The target is Rof, a transcriptional antiterminator from Pseudomonadota.

Target sequence: MTEPLNQDPYSPIACARYSEYEVAILHRQKLHLRWHDANVHYDQVVLPLDLKTINHEEFLVIRDSQDETLSIRLDRIQRTEPA

Starting minibinder sequence: NILTEEEIRRKRREFRRYVLEFYYSEGGRVSPERIEELMSAFKEVFGDQDPEMERILRDFLEN

Structure prediction before any mutation:
Amino acid sequence: MTEPLNQDPYSPIACARYSEYEVAILHRQKLHLRWHDANVHYDQVVLPLDLKTINHEEFLVIRDSQDETLSIRLDRIQRTEPA
Amino acid sequence: NILTEEEIRRKRREFRRYVLEFYYSEGGRVSPERIEELMSAFKEVFGDQDPEMERILRDFLEN
């Protein structure tokens, strides 16, 4: 009668990294972004659109290289560089 | 008057979205008078409680 453990708990990122996303969103600055989701690794140039919080988890809303909009949980982003 | 961290983050998102819509709908040029109006509105919402966002917004609007 044990509830499933959350095996991927959210870990907040440093404020400086959050601010870097805010700046990129304001400037419509494309980013070279590496992230993972469900053991799949992605490495694309994306356009950051927004930051949002859902259930105390923070997400970067991006437009990907195939012009699709998706949300990436901030702690799954492994590397960010200006593109 | 005094904002919690959660309130600051929510209001930062709201204000950022407002500034983005305003800035880009006007073709990316904002007069100094309009910049000071926006920063005054920022001050009314946040006071001195979010100096990082104040710096980010001013730098953005002036460049």

All structures and binding effects here are model predictions, so experiments might show something different.

The first variant was R10I, in the binder's helix 1, where Arg10 had no consistent contact with Rof. Predicted binding was stronger, and the mutation was kept. Ile10 made no lasting contact either, and a salt bridge between binder Arg17 and target Asp50 disappeared, so the contacts did not explain the gain.

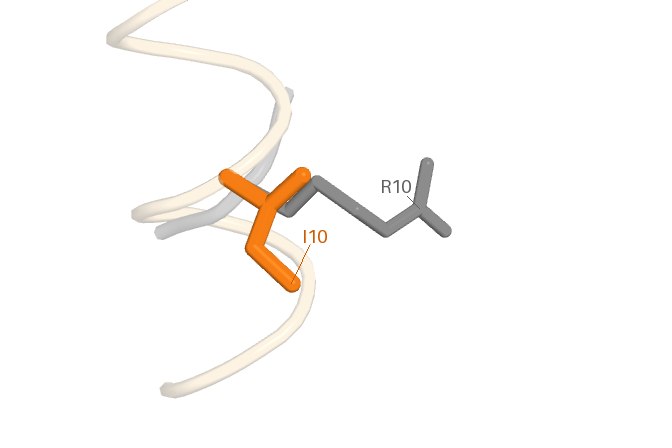
R10I, with the old side chain in gray and the new one in orange; target residues are blue in close-ups, but none is near enough to appear here. The close-ups each come from a single predicted structure, whose polar contacts are dashed; only those that persist from model to model count as bonds in the text.

F60A shortened a helix 3 residue that rested against target Leu26 and His27. The calculation strongly disfavored it, so Phe60 stayed. Ala60 still touched both residues, but binder Leu57 lost its contact with target Leu26. A methyl group probably covered too little of this patch to replace an aromatic ring.

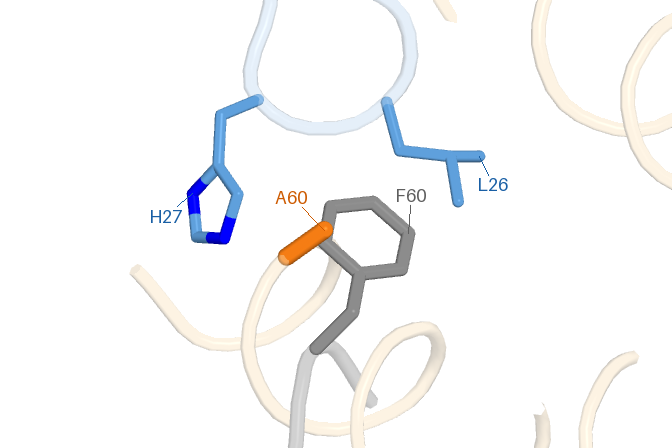
F60A beside target Leu26 and His27.

E52K reversed the charge of Glu52 in helix 3, which hydrogen-bonded to target Ser19. This variant was predicted to bind worse and was dropped. Lys52 only grazed the serine, while binder Met53 gained contact with target Glu22 and binder Arg16 stopped packing against target Leu26. Lysine cannot accept a hydrogen bond from a hydroxyl as a carboxylate can, which may account for the decline.

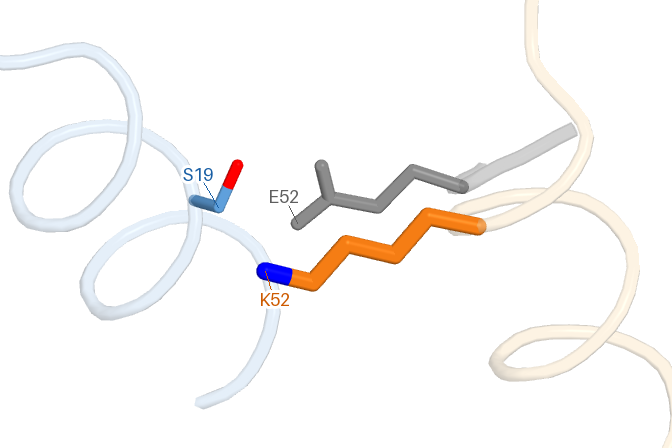
E52K beside target Ser19.

L38I changed a helix 2 leucine that had no regular partner on the target. It was favored by the calculation and joined R10I in the best design so far. Ile38 also stayed out of the interface. The different branching might have adjusted packing within the binder, but the contacts offered no explanation.

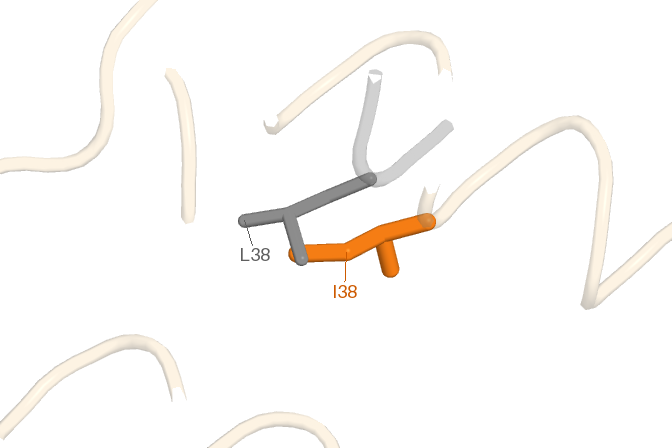
L38I, with no target residue near enough to draw.

E6D/R16Q altered two helix 1 positions. Glu6 lay against target His56 and hydrogen-bonded to it. Arg16 formed salt bridges with target Glu22 and Asp50, touched Ile25 and Leu26, and hydrogen-bonded to the Leu51 backbone. Predicted binding was far weaker, and neither mutation was kept. Asp6 had no persistent contact, Gln16 merely leaned on target Glu22, and binder Arg13 lost its hold on target Leu51 and Lys52. Removing a positive charge between acidic residues was a plausible cause, though this variant could not separate the two mutations.

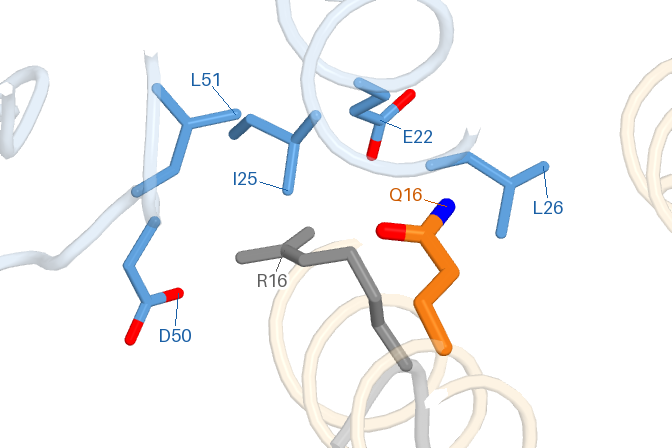
R16Q among target Glu22, Ile25, Leu26, Asp50 and Leu51.

E6I put a hydrophobic side chain in place of the glutamate that bonded to target His56. It was predicted to bind far worse and was discarded. Ile6 found no stable partner, and binder Arg16 lost its hydrogen bond to the target's Leu51 backbone. Since aspartate had also failed to engage the histidine, that contact seemed to need both the polarity and the reach of glutamate.

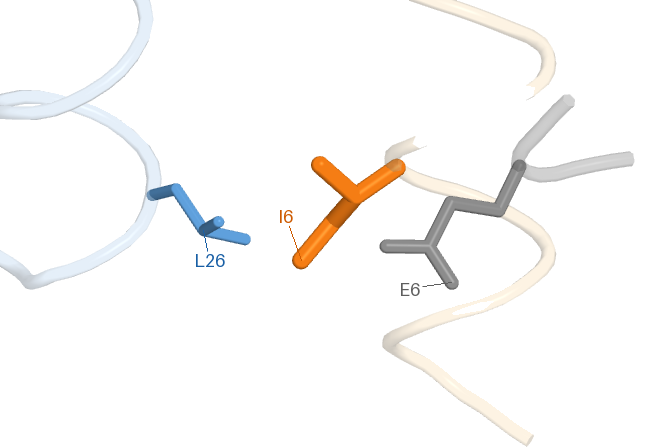
E6I with target Leu26, the old binder superimposed on the new pose.

R13K kept the positive charge at a helix 1 site where arginine paired with target Asp50, hydrogen-bonded to the Leu51 backbone and lay against Lys52. The calculation disfavored it heavily, and Arg13 was retained. The variant could not be placed reliably on Rof, leaving no new contacts to interpret. Charge alone was apparently insufficient, perhaps because arginine's broad guanidinium group can engage a carboxylate and a backbone carbonyl together more readily than lysine's amine.

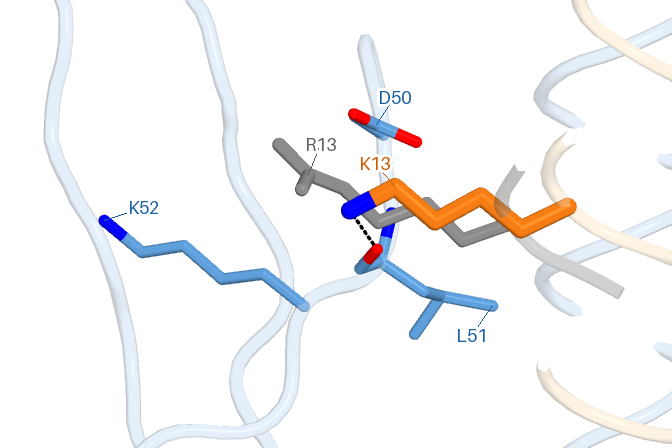
R13K with target Asp50, Leu51 and Lys52.

E5Q neutralized a helix 1 glutamate that only brushed target Cys15. The variant was predicted to bind better and became the best design so far. Gln5 had the same marginal contact, so no new interaction accounted for the result. Shedding a negative charge near a fairly acidic target may have helped.

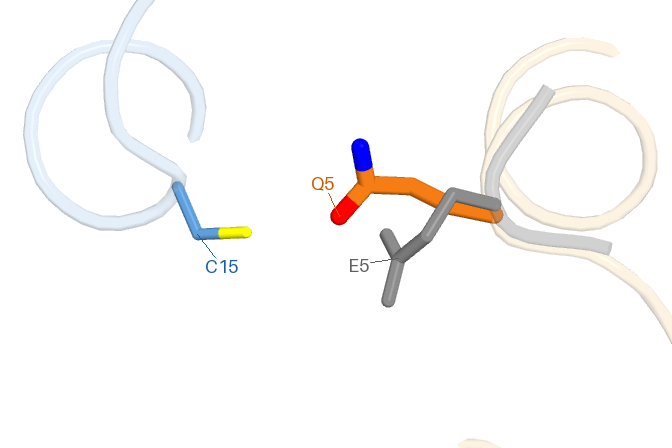
E5Q near target Cys15.

Q5L then replaced that glutamine, at the fringe of target Cys15, with a nonpolar residue. Predicted binding was essentially unchanged, and Gln5 stayed. Leu5 hardly reached the cysteine either. The tie between these neutral residues fitted the idea that losing the charge mattered more than gaining an amide.

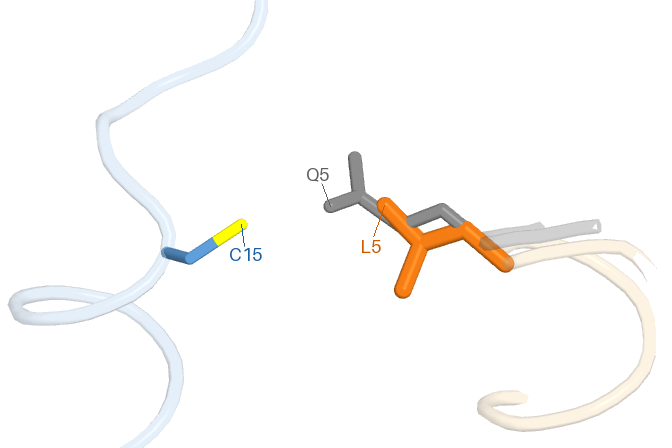
Q5L near target Cys15.

R16E reversed the charge of the arginine that bridged target Glu22 and Asp50 and also contacted Ile25, Leu26 and the Leu51 backbone. Predicted binding was much weaker, so the mutation was dropped. No trustworthy bound arrangement emerged. A carboxylate placed between those acidic residues most likely turned attraction into repulsion.

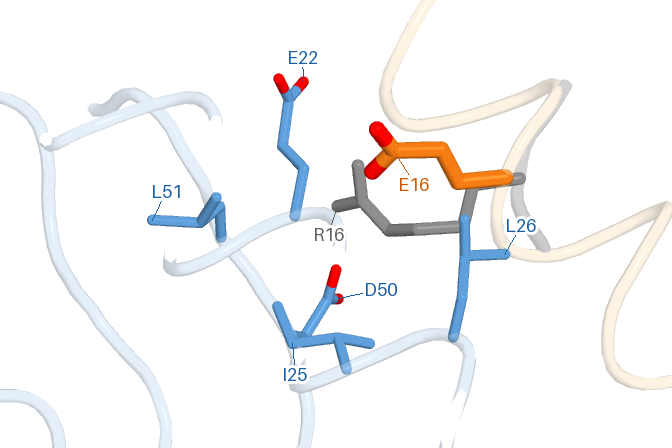
R16E overlaid on the earlier design's pose, with target Glu22, Ile25, Leu26, Asp50 and Leu51.

L3F/R17Y introduced aromatic rings at Leu3, a loop residue without a lasting target contact, and Arg17, which only skimmed target Asp50 from helix 1. The calculation favored the pair, and both were carried forward. Phe3 remained unengaged, whereas Tyr17 packed against Asp50 and hydrogen-bonded to it. Elsewhere, binder Arg9 gained a hydrogen bond to the target's Ile13 backbone, binder Arg12 gained one to target Ser19, and binder Ile10 met target Thr53. Helix 1 may have settled more closely onto Rof, but neither mutation was tested alone, so the credit belongs to the pair.

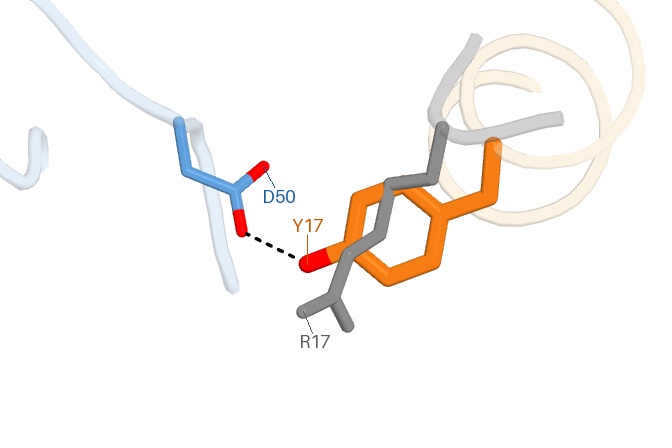
R17Y beside target Asp50.

R9F/R13K replaced two helix 1 arginines. Arg9 lay against target Tyr18, formed a salt bridge with Glu58 and bonded to the Ile13 backbone, while Arg13 held target Asp50, Leu51 and Lys52. The combination was predicted to bind far worse and was set aside. It gave no dependable model of the complex. R13K had already behaved this way alone, so the result said little about phenylalanine at position 9.

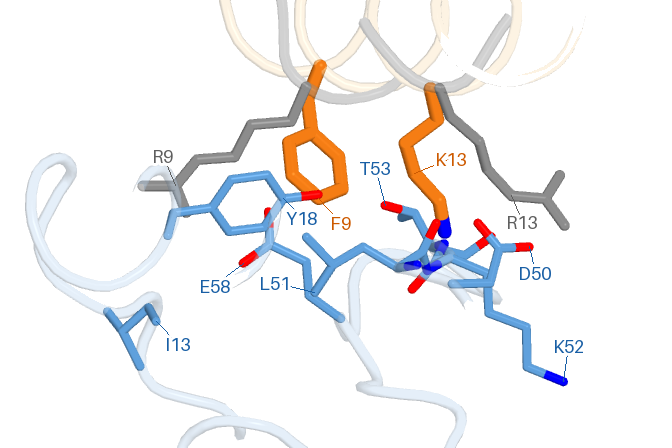
R9F/R13K overlaid on the earlier design's pose, with target Ile13, Tyr18, Asp50, Leu51, Lys52, Thr53 and Glu58.

L57Y enlarged a helix 3 residue that sat against target Leu26. The calculation showed no clear preference, and Leu57 was retained. Tyr57 touched the same leucine without adding a partner, suggesting that the site had room for a ring but little use for the extra bulk or hydroxyl.

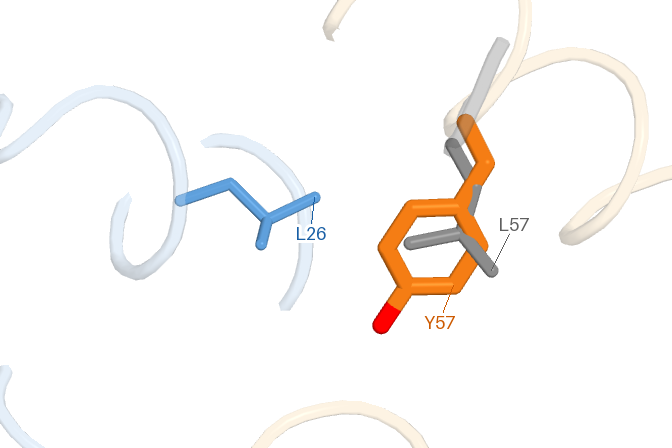
L57Y beside target Leu26.

R16Q was next tried alone, with Arg16 now pairing with target Glu22 and Asp50 and lying against Ile25 and Leu26. It was strongly disfavored by the calculation and was not kept. Gln16 touched and hydrogen-bonded to Glu22 but lost the other partners, and binder Arg13 shifted its packing from target Lys52 to Leu51. This mutation therefore did not need E6D to do harm. Together with R16E, it suggested that position 16 depended on a long, positively charged side chain.

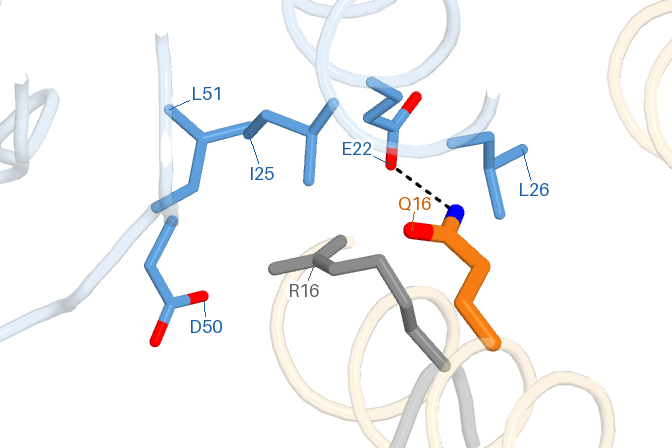
R16Q with target Glu22, Ile25, Leu26, Asp50 and Leu51.

E6W/R9H changed both the glutamate that engaged target His56 and the arginine that contacted target Ile13, Tyr18 and Glu58. Predicted binding was far weaker, and the best design so far stood. The binder's position on Rof was too uncertain to assign contacts. Losing Glu6 could have been enough, judging from E6I, but a cost from His9 could not be excluded.

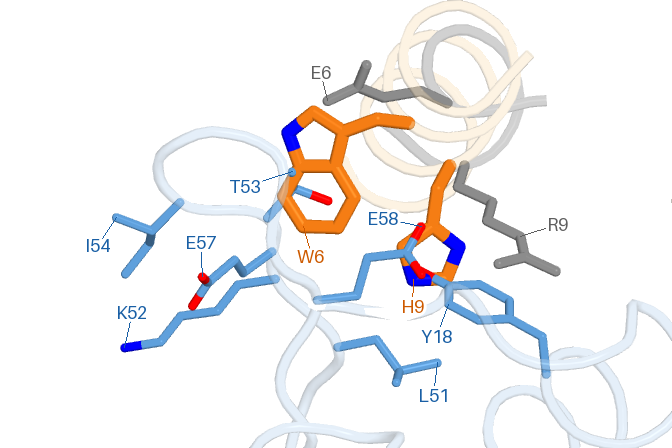
E6W/R9H overlaid on the earlier design's pose, with target residues including Tyr18, Thr53, Ile54 and Glu58.

F60T put a small polar residue where phenylalanine covered target Leu26 and His27. It was predicted to bind much worse and was discarded. Thr60 kept both neighbors and added a hydrogen bond to His27. Binder Val19 also reached target Leu26, and binder Leu20 and Tyr23 reached target Arg28. However, binder Glu6 let go of target His56, and binder Arg9 lost its bond to the target's Ile13 backbone. As with alanine, losing the large ring probably unsettled the wider fit, and the added contacts did not compensate.

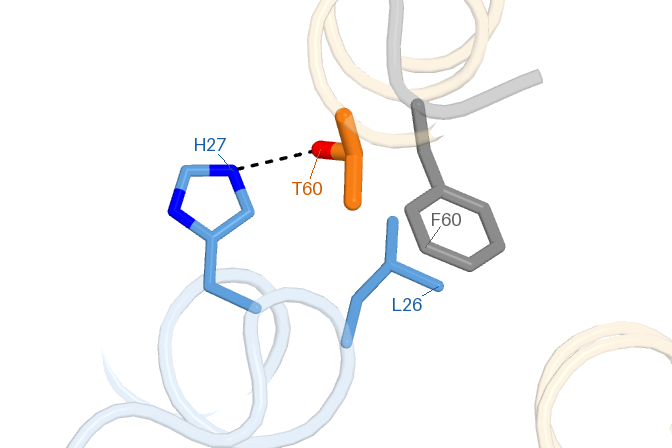
F60T beside target Leu26 and His27.

R9Y exchanged the arginine that contacted target Tyr18, Glu58 and the Ile13 backbone for tyrosine. Predicted binding was about the same, so Arg9 stayed. Tyr9 packed against Tyr18 and Glu58 without the salt bridge or backbone hydrogen bond. Binder Arg13 gained packing with target Asp50, as did binder Ile56 with target Ser19, while binder Ile10 left target Thr53 and binder Arg12 lost its bond to Ser19. The new packing may have offset the lost polar interactions.

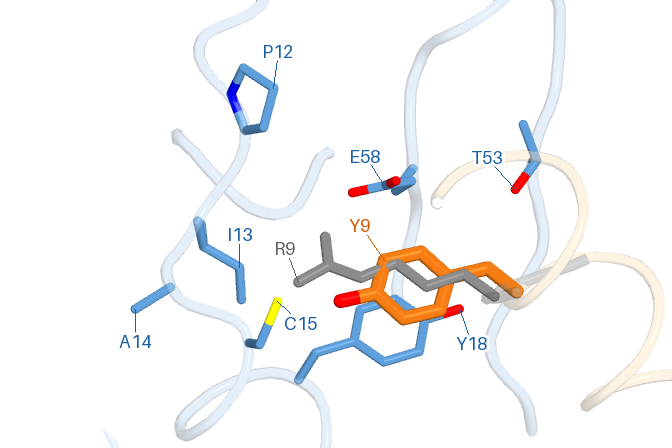
R9Y among target Pro12, Ile13, Ala14, Cys15, Tyr18, Thr53 and Glu58.

The best design overall carried L3F/E5Q/R10I/R17Y/L38I and was predicted to bind far better than the starting minibinder.

Final sequence: NIFTQEEIRIKRREFRYYVLEFYYSEGGRVSPERIEEIMSAFKEVFGDQDPEMERILRDFLEN

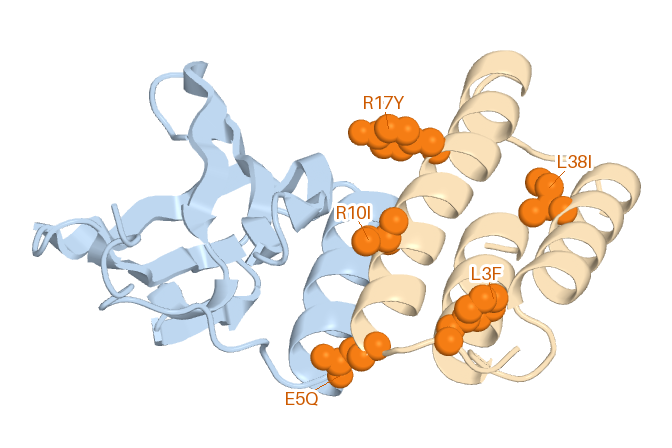
The final complex, with Rof in pale blue, the binder in pale orange and the side chains that differ from the start as orange spheres.

Against Rof, the predictions favored an arginine-rich helix 1 facing the target's acidic residues. The clearest requirements were Arg16, spanning target Glu22 and Asp50, and Arg13, engaging target Asp50 and the Leu51 backbone. Glutamate was preferred at binder position 6, opposite target His56, while position 9 accepted arginine or tyrosine against target Tyr18 and Glu58. Binder Tyr17, favored together with Phe3, added a hydrogen bond to target Asp50. Binder Arg12, Leu20 and Tyr24 also sat in the interface but were never varied.

On helix 3, the calculation favored the large hydrophobic Phe60 over target Leu26 and His27 and a hydrogen-bond acceptor, Glu52, opposite target Ser19, with either leucine or tyrosine at position 57. It also preferred a neutral residue at binder position 5 and isoleucine at 10 and 38, for reasons the contacts left unclear. By these predictions, the changes to avoid were neutralizing or reversing the charge of Arg16, substituting lysine for Arg13 or Glu52, making position 6 hydrophobic, and shrinking Phe60.